Designing a minibinder against phosphoribosylanthranilate isomerase

The target was N-(5'-phosphoribosyl)anthranilate isomerase from Companilactobacillus, an enzyme of tryptophan biosynthesis. The site combined glycine-rich loops, the ends of several strands and a neighboring helical patch.

Target sequence: MTKIKICGLMTLDDIRAVNTAKPDLAGFIFAGGRHHLELDQALKMRQALDPAIPSVGVFVNAPINEMLKTYRSGAISMIQLHGSEEEGTVTTLQKNNIPIINVFKPNQLNPDTKADYIMLDSGTGNGKPVDWTKLQITTDKPLIIAGALDINNIKQAIKTTKPTIVDLSRGVETEGIKDPQKIIDIVKLVHSI

Starting binder, 63 residues: MSLSKEEFEKLSSFDGYVSDKEYELDIIVRAFLKEVRKEIGDFEEYDKVKRAAYRIMDRLVKQ

A model of the two together, with the target as the first chain:
Amino acid sequence: MTKIKICGLMTLDDIRAVNTAKPDLAGFIFAGGRHHLELDQALKMRQALDPAIPSVGVFVNAPINEMLKTYRSGAISMIQLHGSEEEGTVTTLQKNNIPIINVFKPNQLNPDTKADYIMLDSGTGNGKPVDWTKLQITTDKPLIIAGALDINNIKQAIKTTKPTIVDLSRGVETEGIKDPQKIIDIVKLVHSI
Amino acid sequence: MSLSKEEFEKLSSFDGYVSDKEYELDIIVRAFLKEVRKEIGDFEEYDKVKRAAYRIMDRLVKQ
Repeated sequence: MTKIKICGLMTLDDIRAVNTAKPDLAGFIFAGGRHHLELDQALKMRQALDPAIPSVGVFVNAPINEMLKTYRSGAISMIQLHGSEEEGTVTTLQKNNIPIINVFKPNQLNPDTKADYIMLDSGTGNGKPVDWTKLQITTDKPLIIAGALDINNIKQAIKTTKPTIVDLSRGVETEGIKDPQKIIDIVKLVHSI
Repeated sequence: MSLSKEEFEKLSSFDGYVSDKEYELDIIVRAFLKEVRKEIGDFEEYDKVKRAAYRIMDRLVKQ
């Protein structure tokens, strides 16, 4: 069964939708960008989030001490490194018993990463999907795929890449905000494949 | 206060903005919401305002 992560959660309404849908992971973005979340709000959201659902903190080239502080606050239980972080950062965080997702573009995959999960982000940052059938993916690590995934492309992406986890953000939004019904439907679909 | 192009690209390097218009509006929305947060202590009420603000922003981006 393929697992699913819902990322870019910004409000308590989003948390209620996730608590209903029960994805396998919830994503809180501390990097800049459209879904940026302040720590005080992330803490409130963690308090409301189902305790059985791990929260993943997403960072881009943040100082290690900042990531440790966020983890130690209780807001997150996993770290996603979405920048160009070095392996020294991965291993330093792992010494603190923190599970690490390391993100690469498909053509820049580091097969020697010590991270617990590899994420391949094939998106261009503009919301357009890429052709998953043209990607060559070789890794022994649990694979997460991301990049403009939605209800229309997720089944093909899963069958083509056979990932451990699929990651969605904008693909479950309507009018710029998370759509509870889309979240429920996509989680049900992914868990049925 | 505007951000440099380099700072904007860093902010949109991951799950970023679909247009410069969305980015520029989000700067205003975030500044507004920061002030709203000072006025509204209840997170439920604040979240309703936040949701409305982002729904409105999405509408304006698409005009």

Every structure and binding change described here came from computation, and none was measured in the lab.

At the start, the loop after the binder's first helix reached toward the target's Ile29, His35 and Arg170, while its third helix lay along the target's Met10, Thr11, Leu12 and Gln41. Each trial made substitutions in the current lead, initially this starting binder.

The first trial, Phe14Gln + Arg55Trp, was predicted to bind more weakly. The binder's loop residue Phe14 had rested against the target's Ile29, Val58 and His82, whereas glutamine lay by Ala148 and Arg170 in a shifted pose. In the third helix, tryptophan gave up Arg55's salt bridge to the target's Glu175 and found no lasting partner.

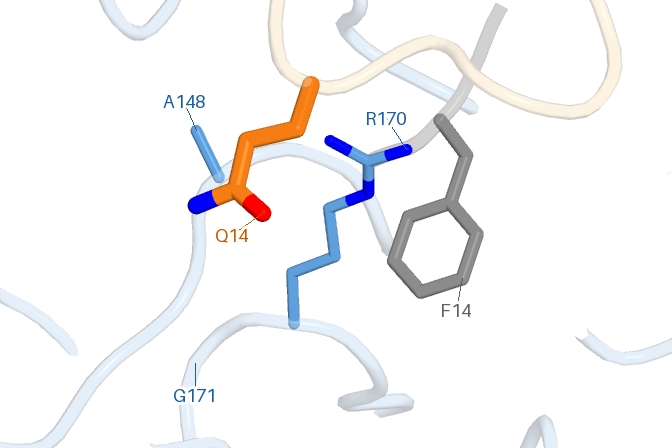
Phe14Gln near the target's Ala148 and Arg170, with the old binder laid onto the new pose, the old side chain gray, the new one orange and target residues blue. Each close-up shows one of several predicted models, with close polar atoms joined by dashes; the description keeps to bonds found in a majority of the models.

With Leu11Gln + Phe43Arg, predicted binding was reduced. Leucine in the first helix had covered the target's Gly32, but glutamine only grazed Val60 as the binder moved. In the third helix, arginine exchanged Phe43's packing against the target's Gln41 and Lys44 for salt bridges to Glu38 and Asp40, which apparently did not make up for the losses.

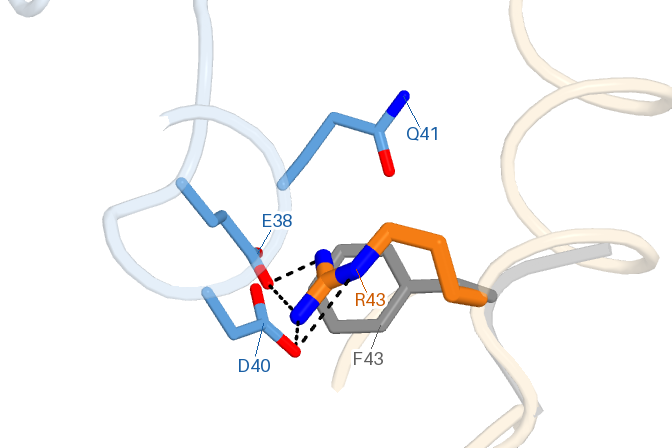
Phe43Arg with the target's Glu38, Asp40 and Gln41, the old binder laid onto the new pose.

Leu11Phe + Gly16Asp was strongly disfavored by the calculation, which found no reliable placement. The backbone of the binder's Gly16 had hydrogen-bonded to the target's Arg170. Adding a side chain there may have strained the loop, or the larger ring at position 11 may have fitted poorly.

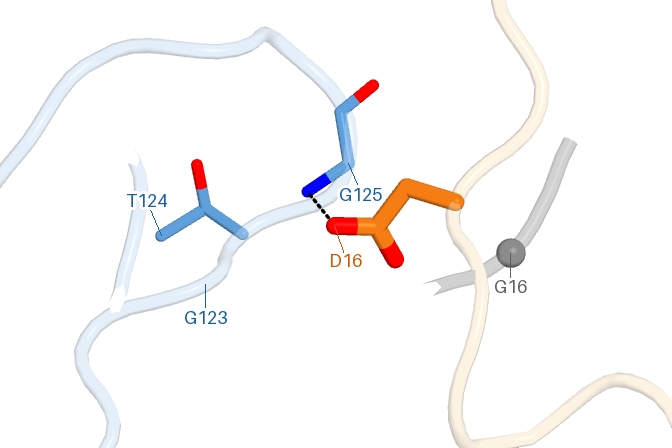
Gly16Asp beside the target's Gly123, Thr124 and Gly125.

Leu11Gly + Arg30Gln gave a poorer predicted binder. Without a side chain, position 11 made only glancing contacts around the target's Gly32. In the second helix, Arg30's packing against the target's His36 gave way to a glutamine hydrogen bond with the Gly33 backbone. The pose moved, and the binder's loop lost hydrogen bonds to the target's His35 and Arg170.

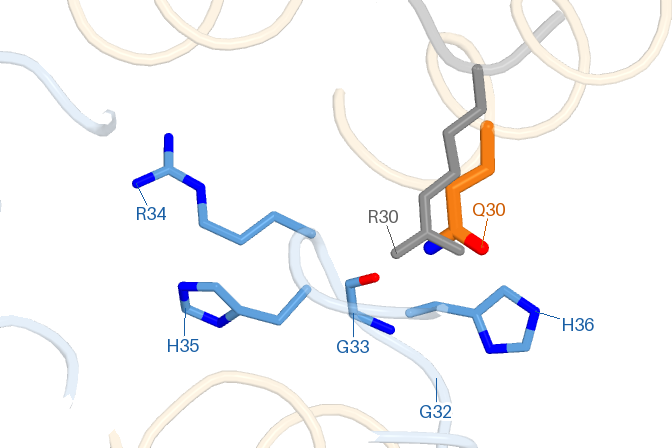
Arg30Gln beside the target's loop from Gly32 to His36.

Leu11Asn + Gly16His was also predicted to bind worse. The small, polar asparagine kept no stable contact where leucine had met the target's Gly32. Histidine leaned on the target's Gly123 and Gly125 in place of the old backbone bond to Arg170.

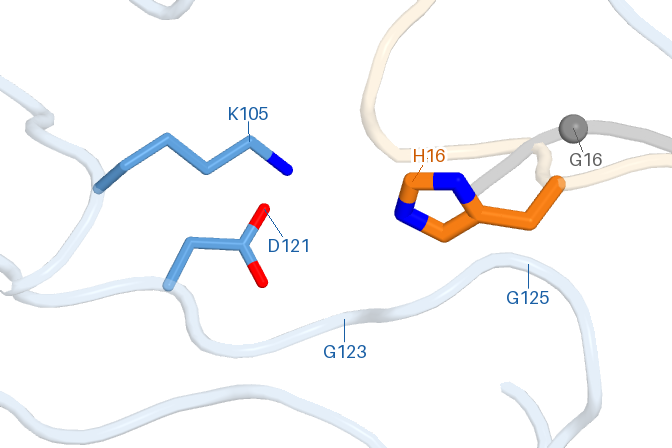
Gly16His near the target's Asp121, Gly123 and Gly125.

The calculation disfavored Asp15Asn + Phe43Leu. In the binder's loop, asparagine traded aspartate's hydrogen bond to the target's His35 for bonds to Ser169 and Arg170. Leucine kept phenylalanine's partners and added the target's Leu12. These local changes did not explain the result, though the binder's Leu11 and Phe14 both lost packing elsewhere.

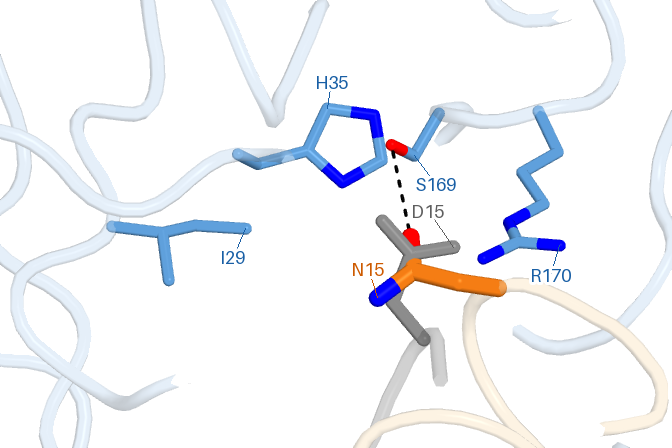
Asp15Asn with the target's His35, Ser169 and Arg170.

For Glu22Ser + Phe43Tyr, predicted binding fell. Tyrosine packed much as leucine had, against the target's Leu12, Gln41 and Lys44. Serine, short and uncharged, could not replace the salt bridges from the second helix's Glu22 to the target's Arg34 and Arg170, a plausible cost.

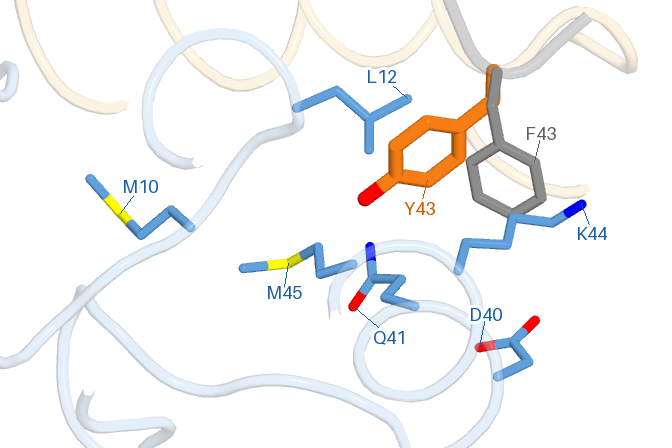
Phe43Tyr among the target's Leu12, Gln41 and Lys44.

Arg30Asn + Phe43Met left predicted binding essentially unchanged. Asparagine bonded to the target's Gly33 backbone instead of lying against His36, and flexible methionine extended the old packing to the target's Leu12 and Met45. Gains and losses may have balanced in the shifted pose, and the current lead stayed.

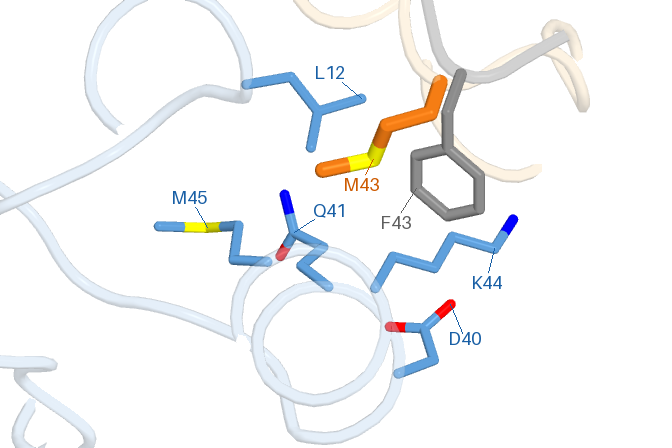
Arg30Asn's companion substitution, Phe43Met, among the target's Leu12, Gln41, Lys44 and Met45.

Asp15Asn + Arg37Phe was a far poorer predicted binder, with no dependable pose. Asp15 had bonded to the target's His35, while Arg37, in the second helix, had only brushed the target's Asp40. Since Asp15Asn had earlier allowed a pose, suspicion fell on the hydrophobic ring near that acid, or on the combination.

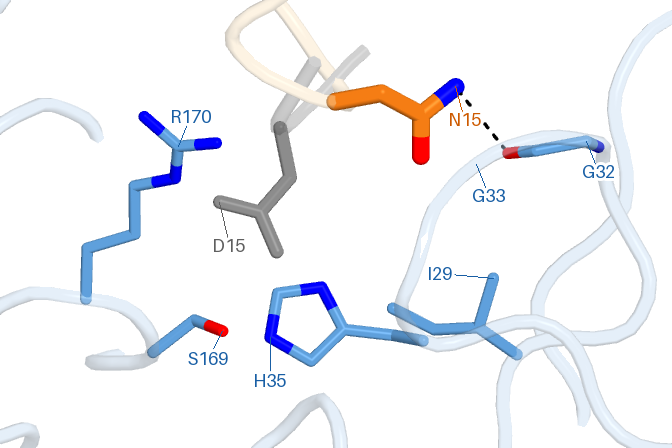
Asp15Asn with the target's Gly33, His35, Ser169 and Arg170.

Glu22Gly + Lys50Ile sharply reduced predicted binding and left the placement uncertain. Lys50, in the third helix, had hydrogen-bonded to the target's Met10 backbone and Gln41, which an isoleucine side chain cannot do. Glycine removed Glu22's salt bridges and may also have loosened the second helix.

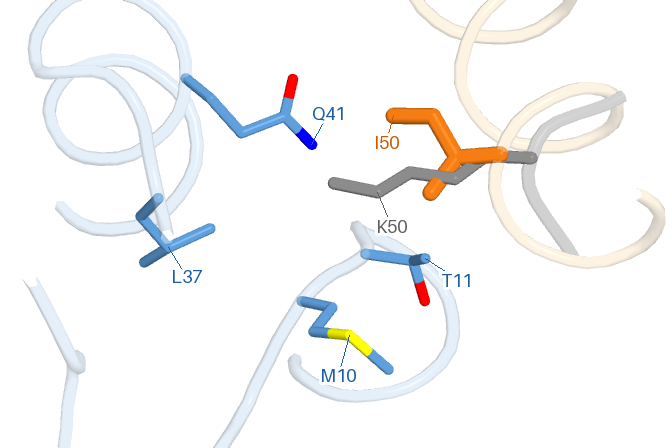
Lys50Ile near the target's Met10, Thr11 and Gln41.

Phe14Asn + Arg51Leu was predicted to bind more tightly and became the current lead. Asparagine abandoned phenylalanine's packing and scarcely reached the target's Arg170. In the third helix, leucine lost arginine's salt bridge to the target's Asp13 but kept Thr11 and gained Ile177, a nonpolar partner that suits it. The pose shifted too, bringing the binder's Leu3 and Glu7 onto the target's Val60, so neither substitution could be credited alone.

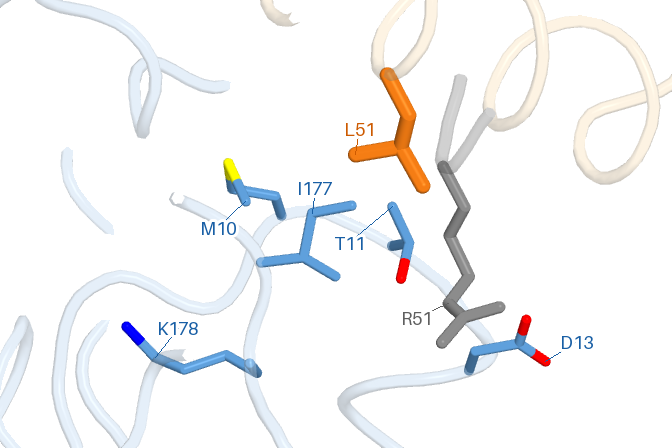
Arg51Leu with the target's Thr11, Asp13 and Ile177.

On this new background, Phe8Trp + Arg30Pro was predicted to bind much more weakly, and no convincing complex emerged. The first helix's Phe8 had lain on the target's Gly33, and Arg30 on Gly32, Gly33 and His36. Proline may have disrupted the second helix, while tryptophan may have crowded the target's loop.

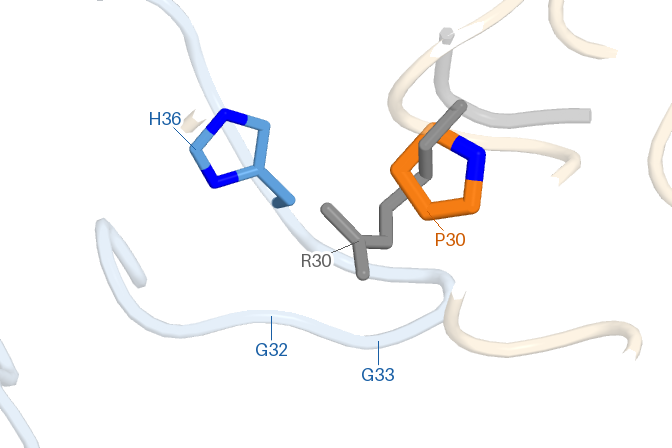
Arg30Pro beside the target's Gly32, Gly33 and His36.

Leu3Tyr + Asn14Ala made little difference to predicted binding and was not kept. Near the binder's N-terminus, tyrosine lay on the target's Gly32 rather than on leucine's partners, Ala31 and Val60. Alanine, like asparagine, only skimmed the target, suggesting that position 14 now contributed little directly.

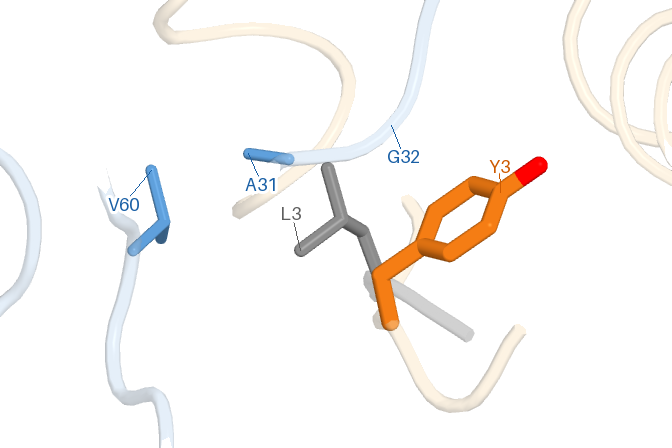
Leu3Tyr near the target's Ala31, Gly32 and Val60.

Arg37Lys + Phe43Pro was heavily disfavored by the calculation and yielded no trustworthy pose. In the current lead, Arg37 formed a salt bridge with the target's Asp40, and Phe43 covered Asp40, Gln41 and Lys44. Lysine preserved the charge, so proline, which removed the ring and can distort a helix, seemed the likelier cause.

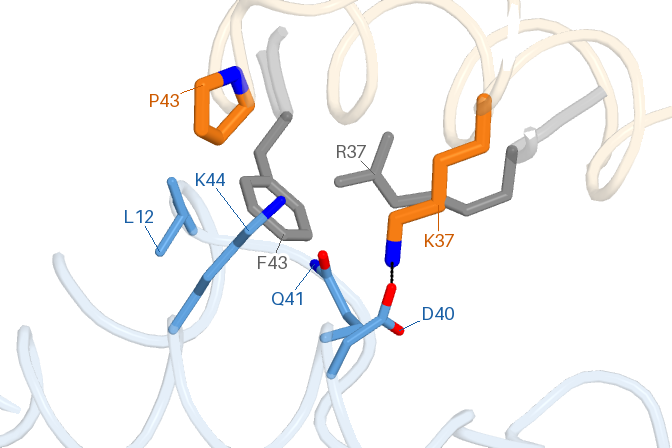
Phe43Pro and Arg37Lys with the target's Asp40, Gln41 and Lys44.

With Glu44Ile + Tyr54Arg, predicted binding dropped steeply and the binder could not be placed reliably. Both positions lay in the third helix. Isoleucine removed Glu44's salt bridge to the target's Arg16, along with its proximity to the like-charged Asp13. Arginine replaced a ring lying against the target's Arg34, possibly introducing repulsion.

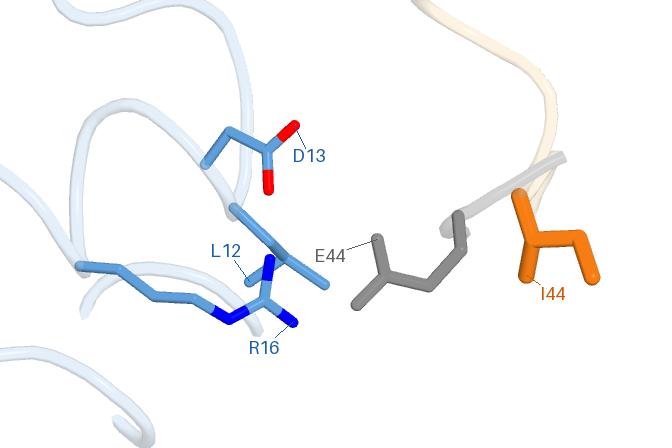
Glu44Ile near the target's Leu12, Asp13 and Arg16, with the variant laid onto the earlier design's pose.

Ser13Asp + Tyr54Trp improved predicted binding and became the current lead. Serine in the binder's loop had hardly engaged the target, whereas aspartate hydrogen-bonded to the backbones of its Ala148, Ser169 and Arg170. A carboxylate is well suited to a loop's exposed backbone NH groups. Tryptophan kept tyrosine's contact with the target's Arg34 and spread onto Gly33. Either substitution, or both, could have supplied the gain.

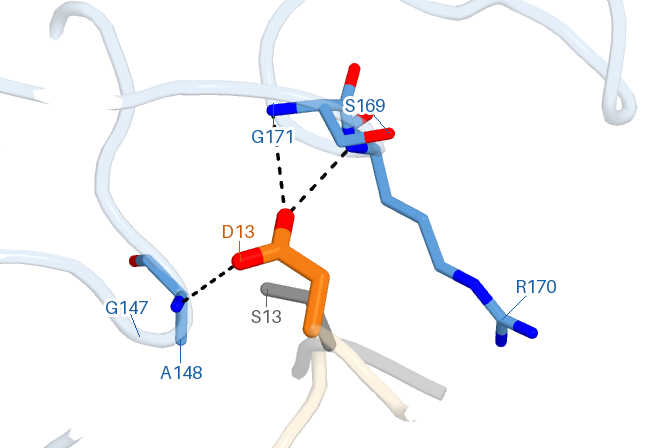
Ser13Asp with the target's Ala148, Ser169 and Arg170.

Glu22Arg + Lys34Tyr was predicted to bind far worse, with no credible pose. These second-helix residues had been only lightly in touch with the target's Arg170 and Glu38, respectively. Such faint contacts did not readily explain so large a loss, although both substitutions gave up a complementary charge and the new arginine may have been repelled.

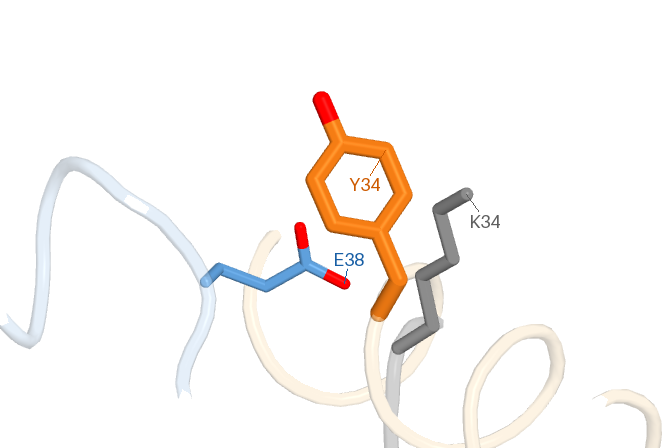
Lys34Tyr beside the target's Glu38.

The best design overall carried Ser13Asp + Phe14Asn + Arg51Leu + Tyr54Trp. It was a far better predicted binder than the start, with a confidently modelled interface.

Final sequence: MSLSKEEFEKLSDNDGYVSDKEYELDIIVRAFLKEVRKEIGDFEEYDKVKLAAWRIMDRLVKQ

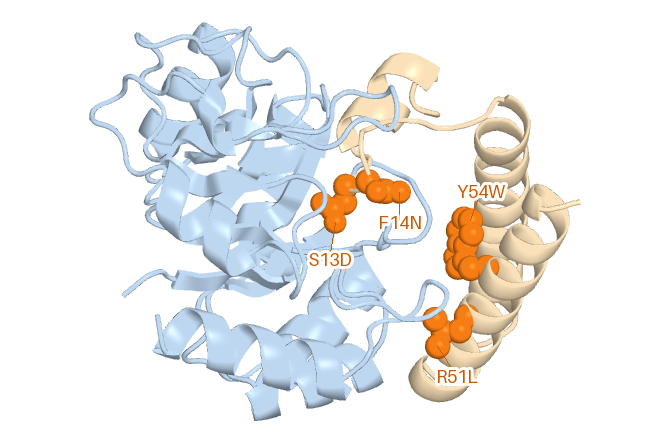
The whole final complex, with the target pale blue, the binder pale orange and side chains that differ from the start as orange spheres.

Because substitutions came in pairs, the preference at any one position remained an inference. In the binder's loop, the predictions favored an aspartate at 13 to bond with the target's backbone at Ala148, Ser169 and Arg170, and needed no large side chain at 14. In the first helix, they favored keeping Leu11, which finally sat against the target's Ile29, Ala31, Gly32 and Val60.

Along the third helix, the predictions favored leucine at 51 against the target's Thr11 and Ile177, and a broad aromatic ring at 54 over its Gly33 and Arg34. Position 43 suited a sizeable nonpolar side chain, phenylalanine or perhaps methionine, beside the target's Gln41 and Lys44. Polar anchors remained from the binder's Lys50 to the target's Met10 backbone, Glu44 to Arg16, and Arg37 to Asp40. The predictions disfavored pairs that put proline in a helix, replaced the binder's Leu11, Gly16 or Glu22, swapped those anchors for hydrophobic residues, or brought arginine near the target's Arg34 or Arg170.